# Side chains at the interface of a minibinder and an ABC transporter protein

The target was the ATP-binding protein of an ABC transporter from Eubacteriales.

Target sequence: MKKLKETENSMIEMKNVSYSIEEGGKKRTLLKNITGSLEKGKISIISGPSGSGKTTLLYAIAGLLDDVEGSIVVDGTDITGLSSRKKNDYRLNNMSLIFQNLNLFSFMNVEDNILVPLYLTGKGIDKEVKERIKYYLDLMKLGQIQDKSIQTLSGGEQQRVAIIRALIGHPKVILCDEPTASLDSENVALFMETLENIRKEMDSTFVIVTHDSRVLCHGDHKITIVDGELHEEQREQPVFDARTV

Starting minibinder sequence: LDIERVFLLMEDVVERADSDEAAYIVYRQIRPYLRQQLGFWGYSDEEIDEEHEELRRHFERALERARRRLRQ

Every structure and outcome described here was computed, and none came from a binding experiment.

## Helix 2 near target L92

Round 1 tried W41Y in the binder's second helix, and the predicted effect was positive. Tryptophan had rested against target L92, P117, L120 and T121. Tyrosine kept L92 and T121 and added R91. Elsewhere, binder Q36 gained a hydrogen bond to the backbone of target N101 and binder Q37 reached target L120, while binder I3 and L34 drew away from L120 and binder Y33 left target R165. The smaller ring may have let the helix settle differently. W41Y was carried forward in the parent, the best design so far.

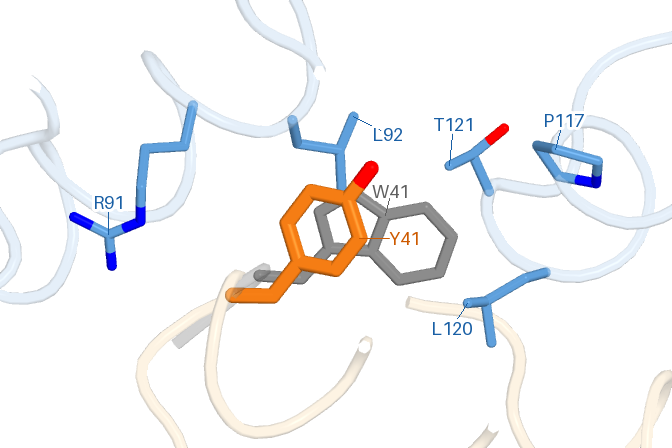
W41Y, with the old side chain in gray, the new one in orange, and target R91, L92, P117, L120 and T121 in blue. The close-ups each come from a single predicted structure, whose polar contacts are dashed; the description keeps to bonds found in a majority of the models.

## The N-terminal end and the middle of helix 2

With R5L in round 2, computed binding went down. Both side chains lay against target Y119 from helix 1, so the contacts did not explain the loss. The parent kept its arginine.

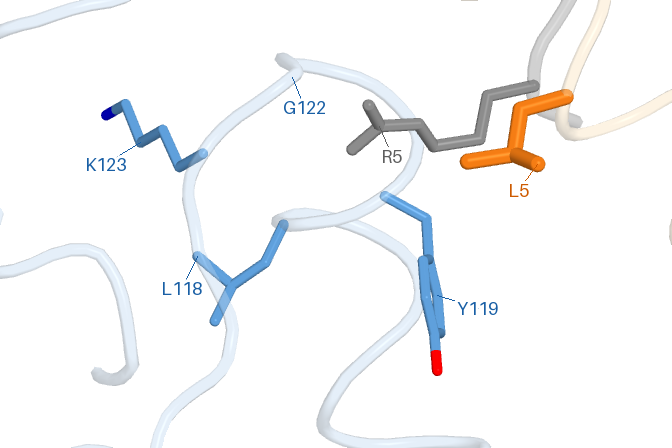
R5L beside target L118, Y119, G122 and K123.

Round 3 paired D2T with Q29F, and the variant was far less likely to bind, by the model. In the parent, D2 in the N-terminal loop made a backbone-to-backbone hydrogen bond with target L120. Q29, on helix 2, touched target F105 and F107 and hydrogen-bonded to both the backbone and side chain of S106. The variant could not be placed reliably on the target. Phenylalanine cannot supply glutamine's side-chain hydrogen bonds, but either mutation could have been responsible.

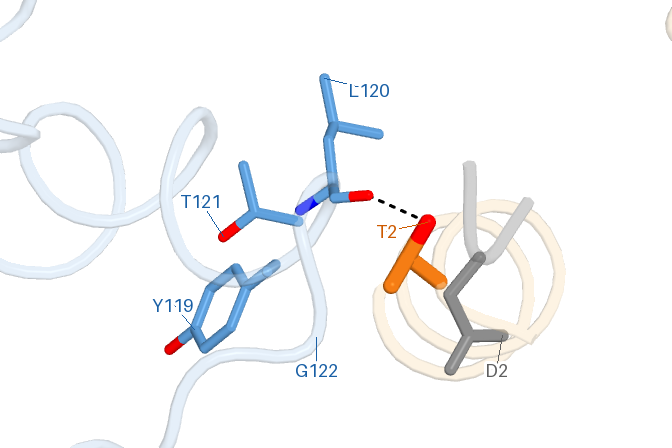
D2T with target Y119, L120, T121 and G122.

Y33V, in round 4, was predicted to be strongly deleterious. From the middle of helix 2, the tyrosine had spanned target N103, F105 and V116, and with valine there was no dependable model of the complex. A short, branched side chain probably could not cover the same surface, and valine is also a mediocre helix former.

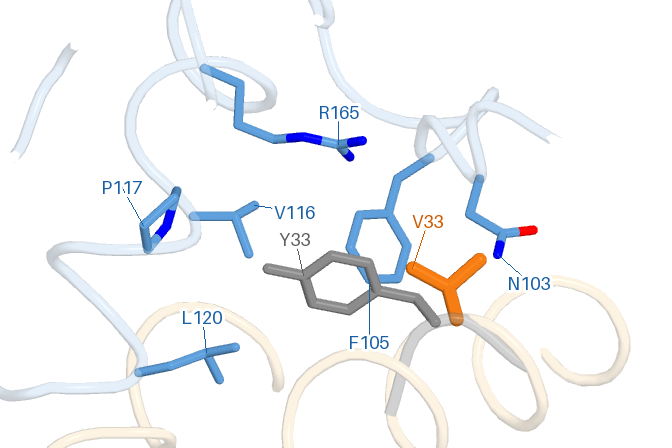
Y33V among target N103, F105, V116, P117, L120 and R165.

Round 5 introduced D2I alone, and computed binding fell sharply. Isoleucine touched target G122, but the loop's backbone hydrogen bond to target L120 was gone. Binder V6 moved from target L120 to Y119, and binder Q29 and I30 lost target F105. New contacts from binder I3 to target L120 and binder L9 to target D112 did not compensate. Branching close to the backbone may have disturbed the loop's shape.

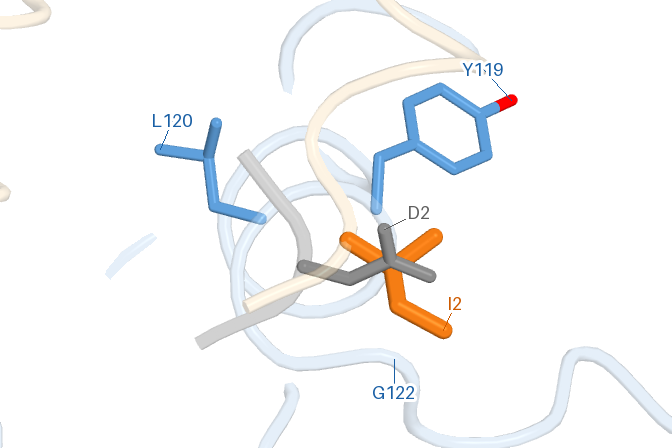
D2I next to target Y119, L120 and G122.

In round 6, I3V was predicted to be neutral. At the start of helix 1, either residue only grazed target L120, so removing a carbon presumably cost little. The parent stayed as it was.

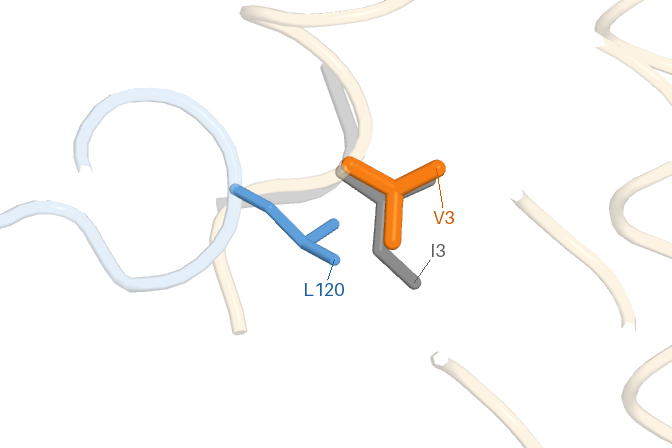
I3V near target L120.

The V26Y variant of round 7 was predicted to bind more weakly. Valine, on helix 2, had sat against target F107, whereas tyrosine found no lasting partner. Binder I25 took up contact with F107 and binder L34 with target L120. However, binder Q29 lost target F107, I30 lost F105, and Q36 lost its bond to N101. The ring seemed too bulky for the space valine had occupied.

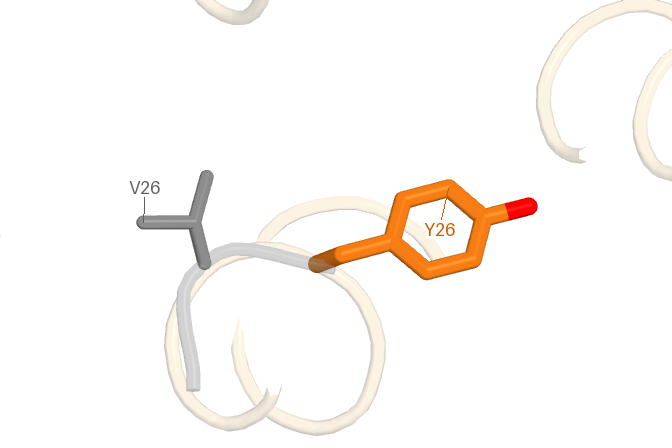
V26Y, with the old binder laid onto the new pose and no target residue close enough to draw.

Round 8 tested D2Q, which left computed binding about the same. Glutamine preserved the backbone hydrogen bond to target L120 and also touched G122. Set beside D2I, which reached G122 but lost the bond, this suggested that backbone geometry mattered more here than aspartate's charge. D2 remained in the parent.

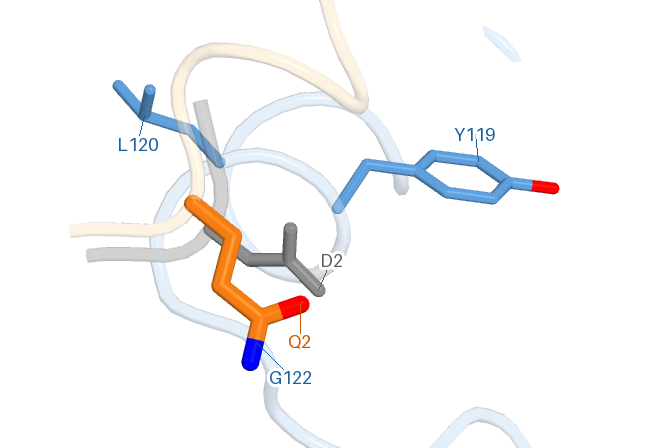
D2Q alongside target Y119, L120 and G122.

I25L and Y33Q came together in round 9, with a strongly negative predicted effect. Binder I25 had only brushed target S106, and leucine made no consistent contact. Q33 still touched target N103 and F105 and formed hydrogen bonds with N103 and the L104 backbone, but it no longer reached V116. Among other shifts, binder D2 lost its bond to target L120 and binder M10 met target F107. As with Y33V, the missing aromatic ring was a plausible cause, although the two mutations were not separated.

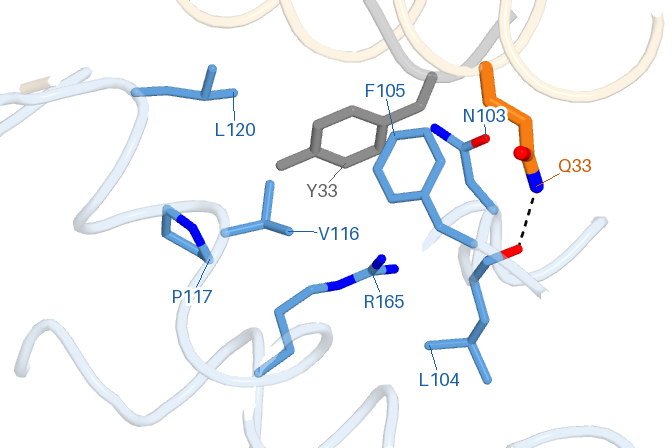
Y33Q surrounded by target N103, L104, F105, V116, P117, L120 and R165.

## Around target F107

Round 10 placed V13W in helix 1, and the design was predicted to bind more tightly. Valine had touched only target F107, while tryptophan covered both F107 and M108. Binder R5 also gained a hydrogen bond to the backbone of target K123, and binder L9 met target Y119. The broad indole ring probably buried more of this hydrophobic target loop. V13W joined W41Y in the parent.

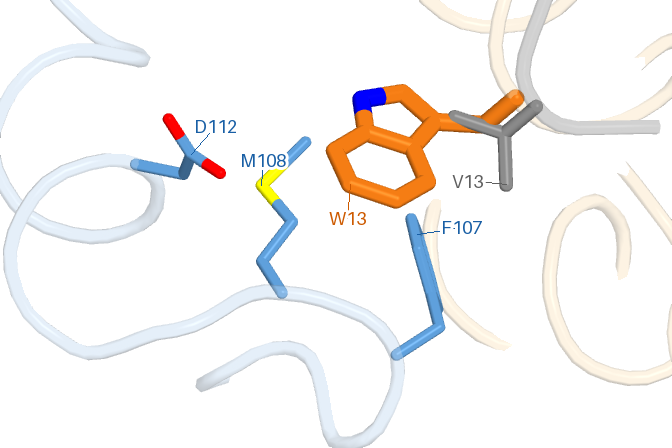
V13W with target F107, M108 and D112.

V26W followed in round 11, and computed binding dropped steeply. Like tyrosine before it, tryptophan gave up valine's contact with target F107 and found no stable replacement. Binder I25 again moved onto F107, and binder Q29, I30 and Q36 lost the same contacts as in round 7. Binder positions 13 and 26 both faced F107, yet apparently only 13 had room for a large ring.

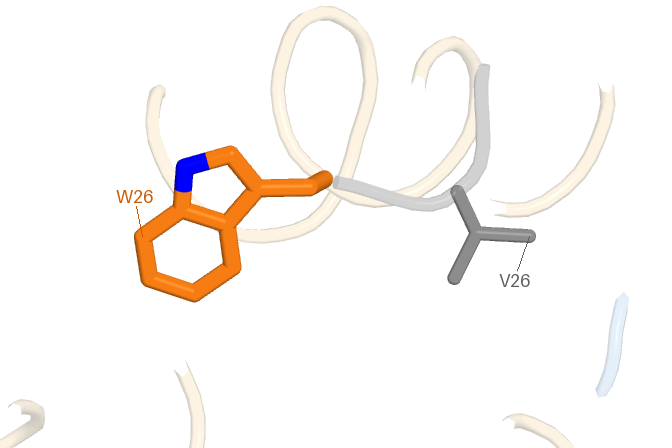
V26W, shown with the old binder superimposed on the new pose and no target residue near enough to appear.

## The loop beside target L120

In round 12, D2P made the design much less likely to bind, by the model. Proline touched target L120 but lacked the backbone hydrogen bond to it. Binder L1 also lost L120, R5 lost its bond to target K123, and Y33 lost target N103. Proline has no backbone NH and restricts the chain's shape, and either feature could have undone the pairing with L120.

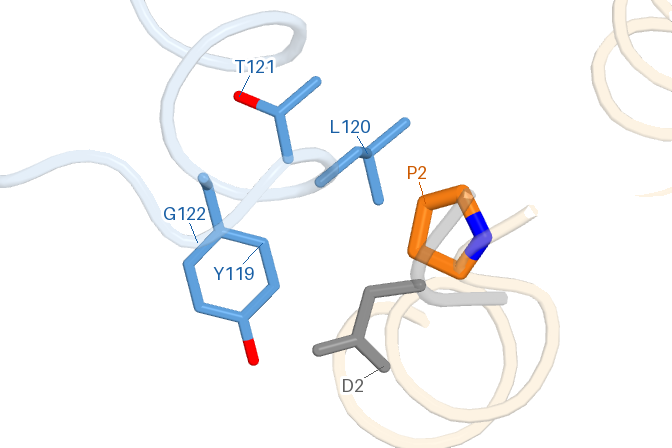
D2P beside target Y119, L120, T121 and G122.

## The target strand from M95 to L97

Round 13 made the mutation F40E, which was predicted to be highly deleterious. F40, late in helix 2, had nestled against target R91 and the strand residues M95, S96 and L97, with its own backbone hydrogen-bonded to R91. The glutamate variant had no trustworthy bound arrangement. Burying a charge on this largely nonpolar patch was probably costly, even with an arginine nearby.

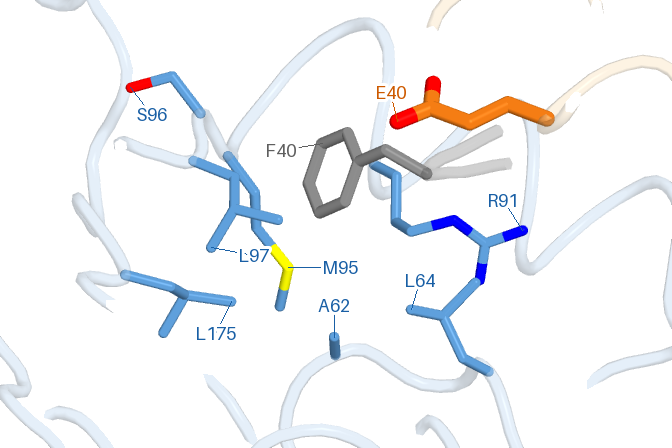
F40E, with the variant laid onto the earlier design's pose, among target A62, L64, R91, M95, S96, L97 and L175.

For F40S in round 14, the predicted effect was strongly negative. The model again failed to settle on a placement. Serine is small and uncharged, so the two results together pointed to the loss of phenylalanine's hydrophobic bulk against the strand as the shared problem.

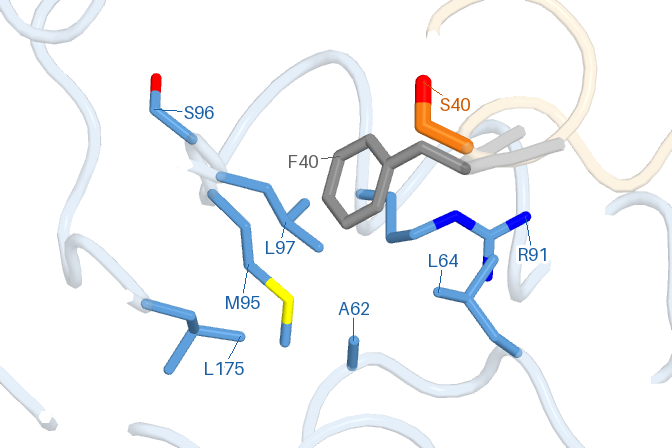
F40S with target A62, L64, R91, M95, S96, L97 and L175.

## The surfaces at target M108 and R91

Round 15 combined L8R and I30F, and computed binding went up. Binder position 8 made no persistent contact with the target before or after. At position 30, phenylalanine kept isoleucine's contacts with target F105 and F107 and extended to M108. Binder R5 gained a hydrogen bond to the backbone of target L118, V6 met target Y119, and Y41 met target L120. In exchange, binder L9 left target M108 and Y41 lost a backbone bond to target N88. A fuller aromatic cluster was a reasonable explanation, but an indirect contribution from L8R could not be excluded. Both mutations entered the parent.

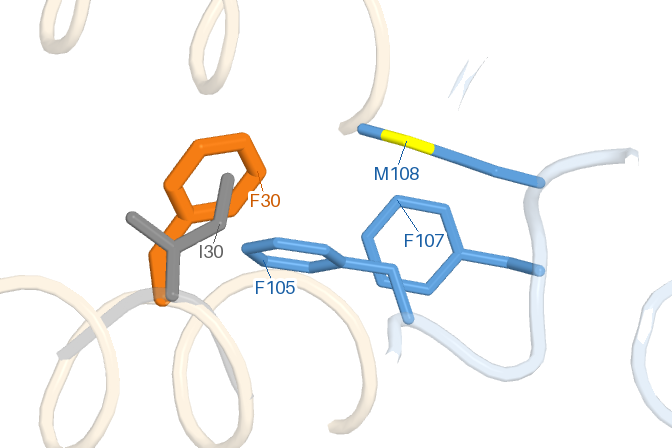
I30F facing target F105, F107 and M108.

W13Y and F40W, in round 16, were together predicted to be neutral. Y13 kept target F107 and M108 and made a hydrogen bond to D112, which tryptophan had simply touched. W40 retained the contacts of F40 and added target A62, L64 and L175. The two contacts lost in round 15 also returned. A longer list of contacts thus brought no clear advantage, though opposing effects could have cancelled. Neither mutation was kept.

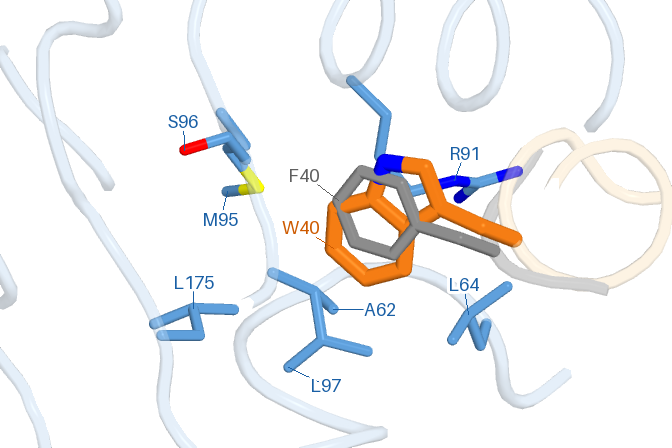
F40W amid target A62, L64, R91, M95, S96, L97 and L175.

## The whole interface

The best design was the one from round 15, carrying L8R, V13W, I30F and W41Y. By the model it was far more likely to bind than the starting sequence, and its interface was predicted with confidence.

Final sequence: LDIERVFRLMEDWVERADSDEAAYIVYRQFRPYLRQQLGFYGYSDEEIDEEHEELRRHFERALERARRRLRQ

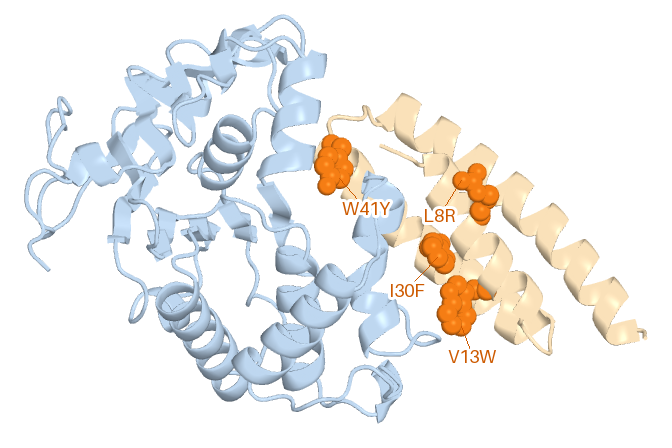
The final complex, with the target in pale blue, the binder in pale orange, and side chains that differ from the start as orange spheres.

The predictions favored aromatic side chains across this interface. Binder position 40 needed a large hydrophobic ring against target R91 and the M95 to L97 strand. Phenylalanine served, and tryptophan was tolerated alongside W13Y. Tyrosine was preferred at 41, beside target R91 and L92, and at 33, across target N103, F105 and V116. Around target F107 and M108, the model favored tryptophan at 13 and phenylalanine at 30, the latter tested only with L8R, while 26 did best as a compact valine.

Polar contacts framed these rings. The best design used glutamines at 29 and 36 to bond with target S106, N101 and N103, and arginine at 5 to reach the target backbone at L118 and K123. Position 2 accepted aspartate or glutamine, both of which kept the backbone bond to target L120.

The predictions argued against isoleucine or proline at 2, leucine at 5, bulky rings at 26, removal of the ring at 33, and small polar or acidic side chains at 40.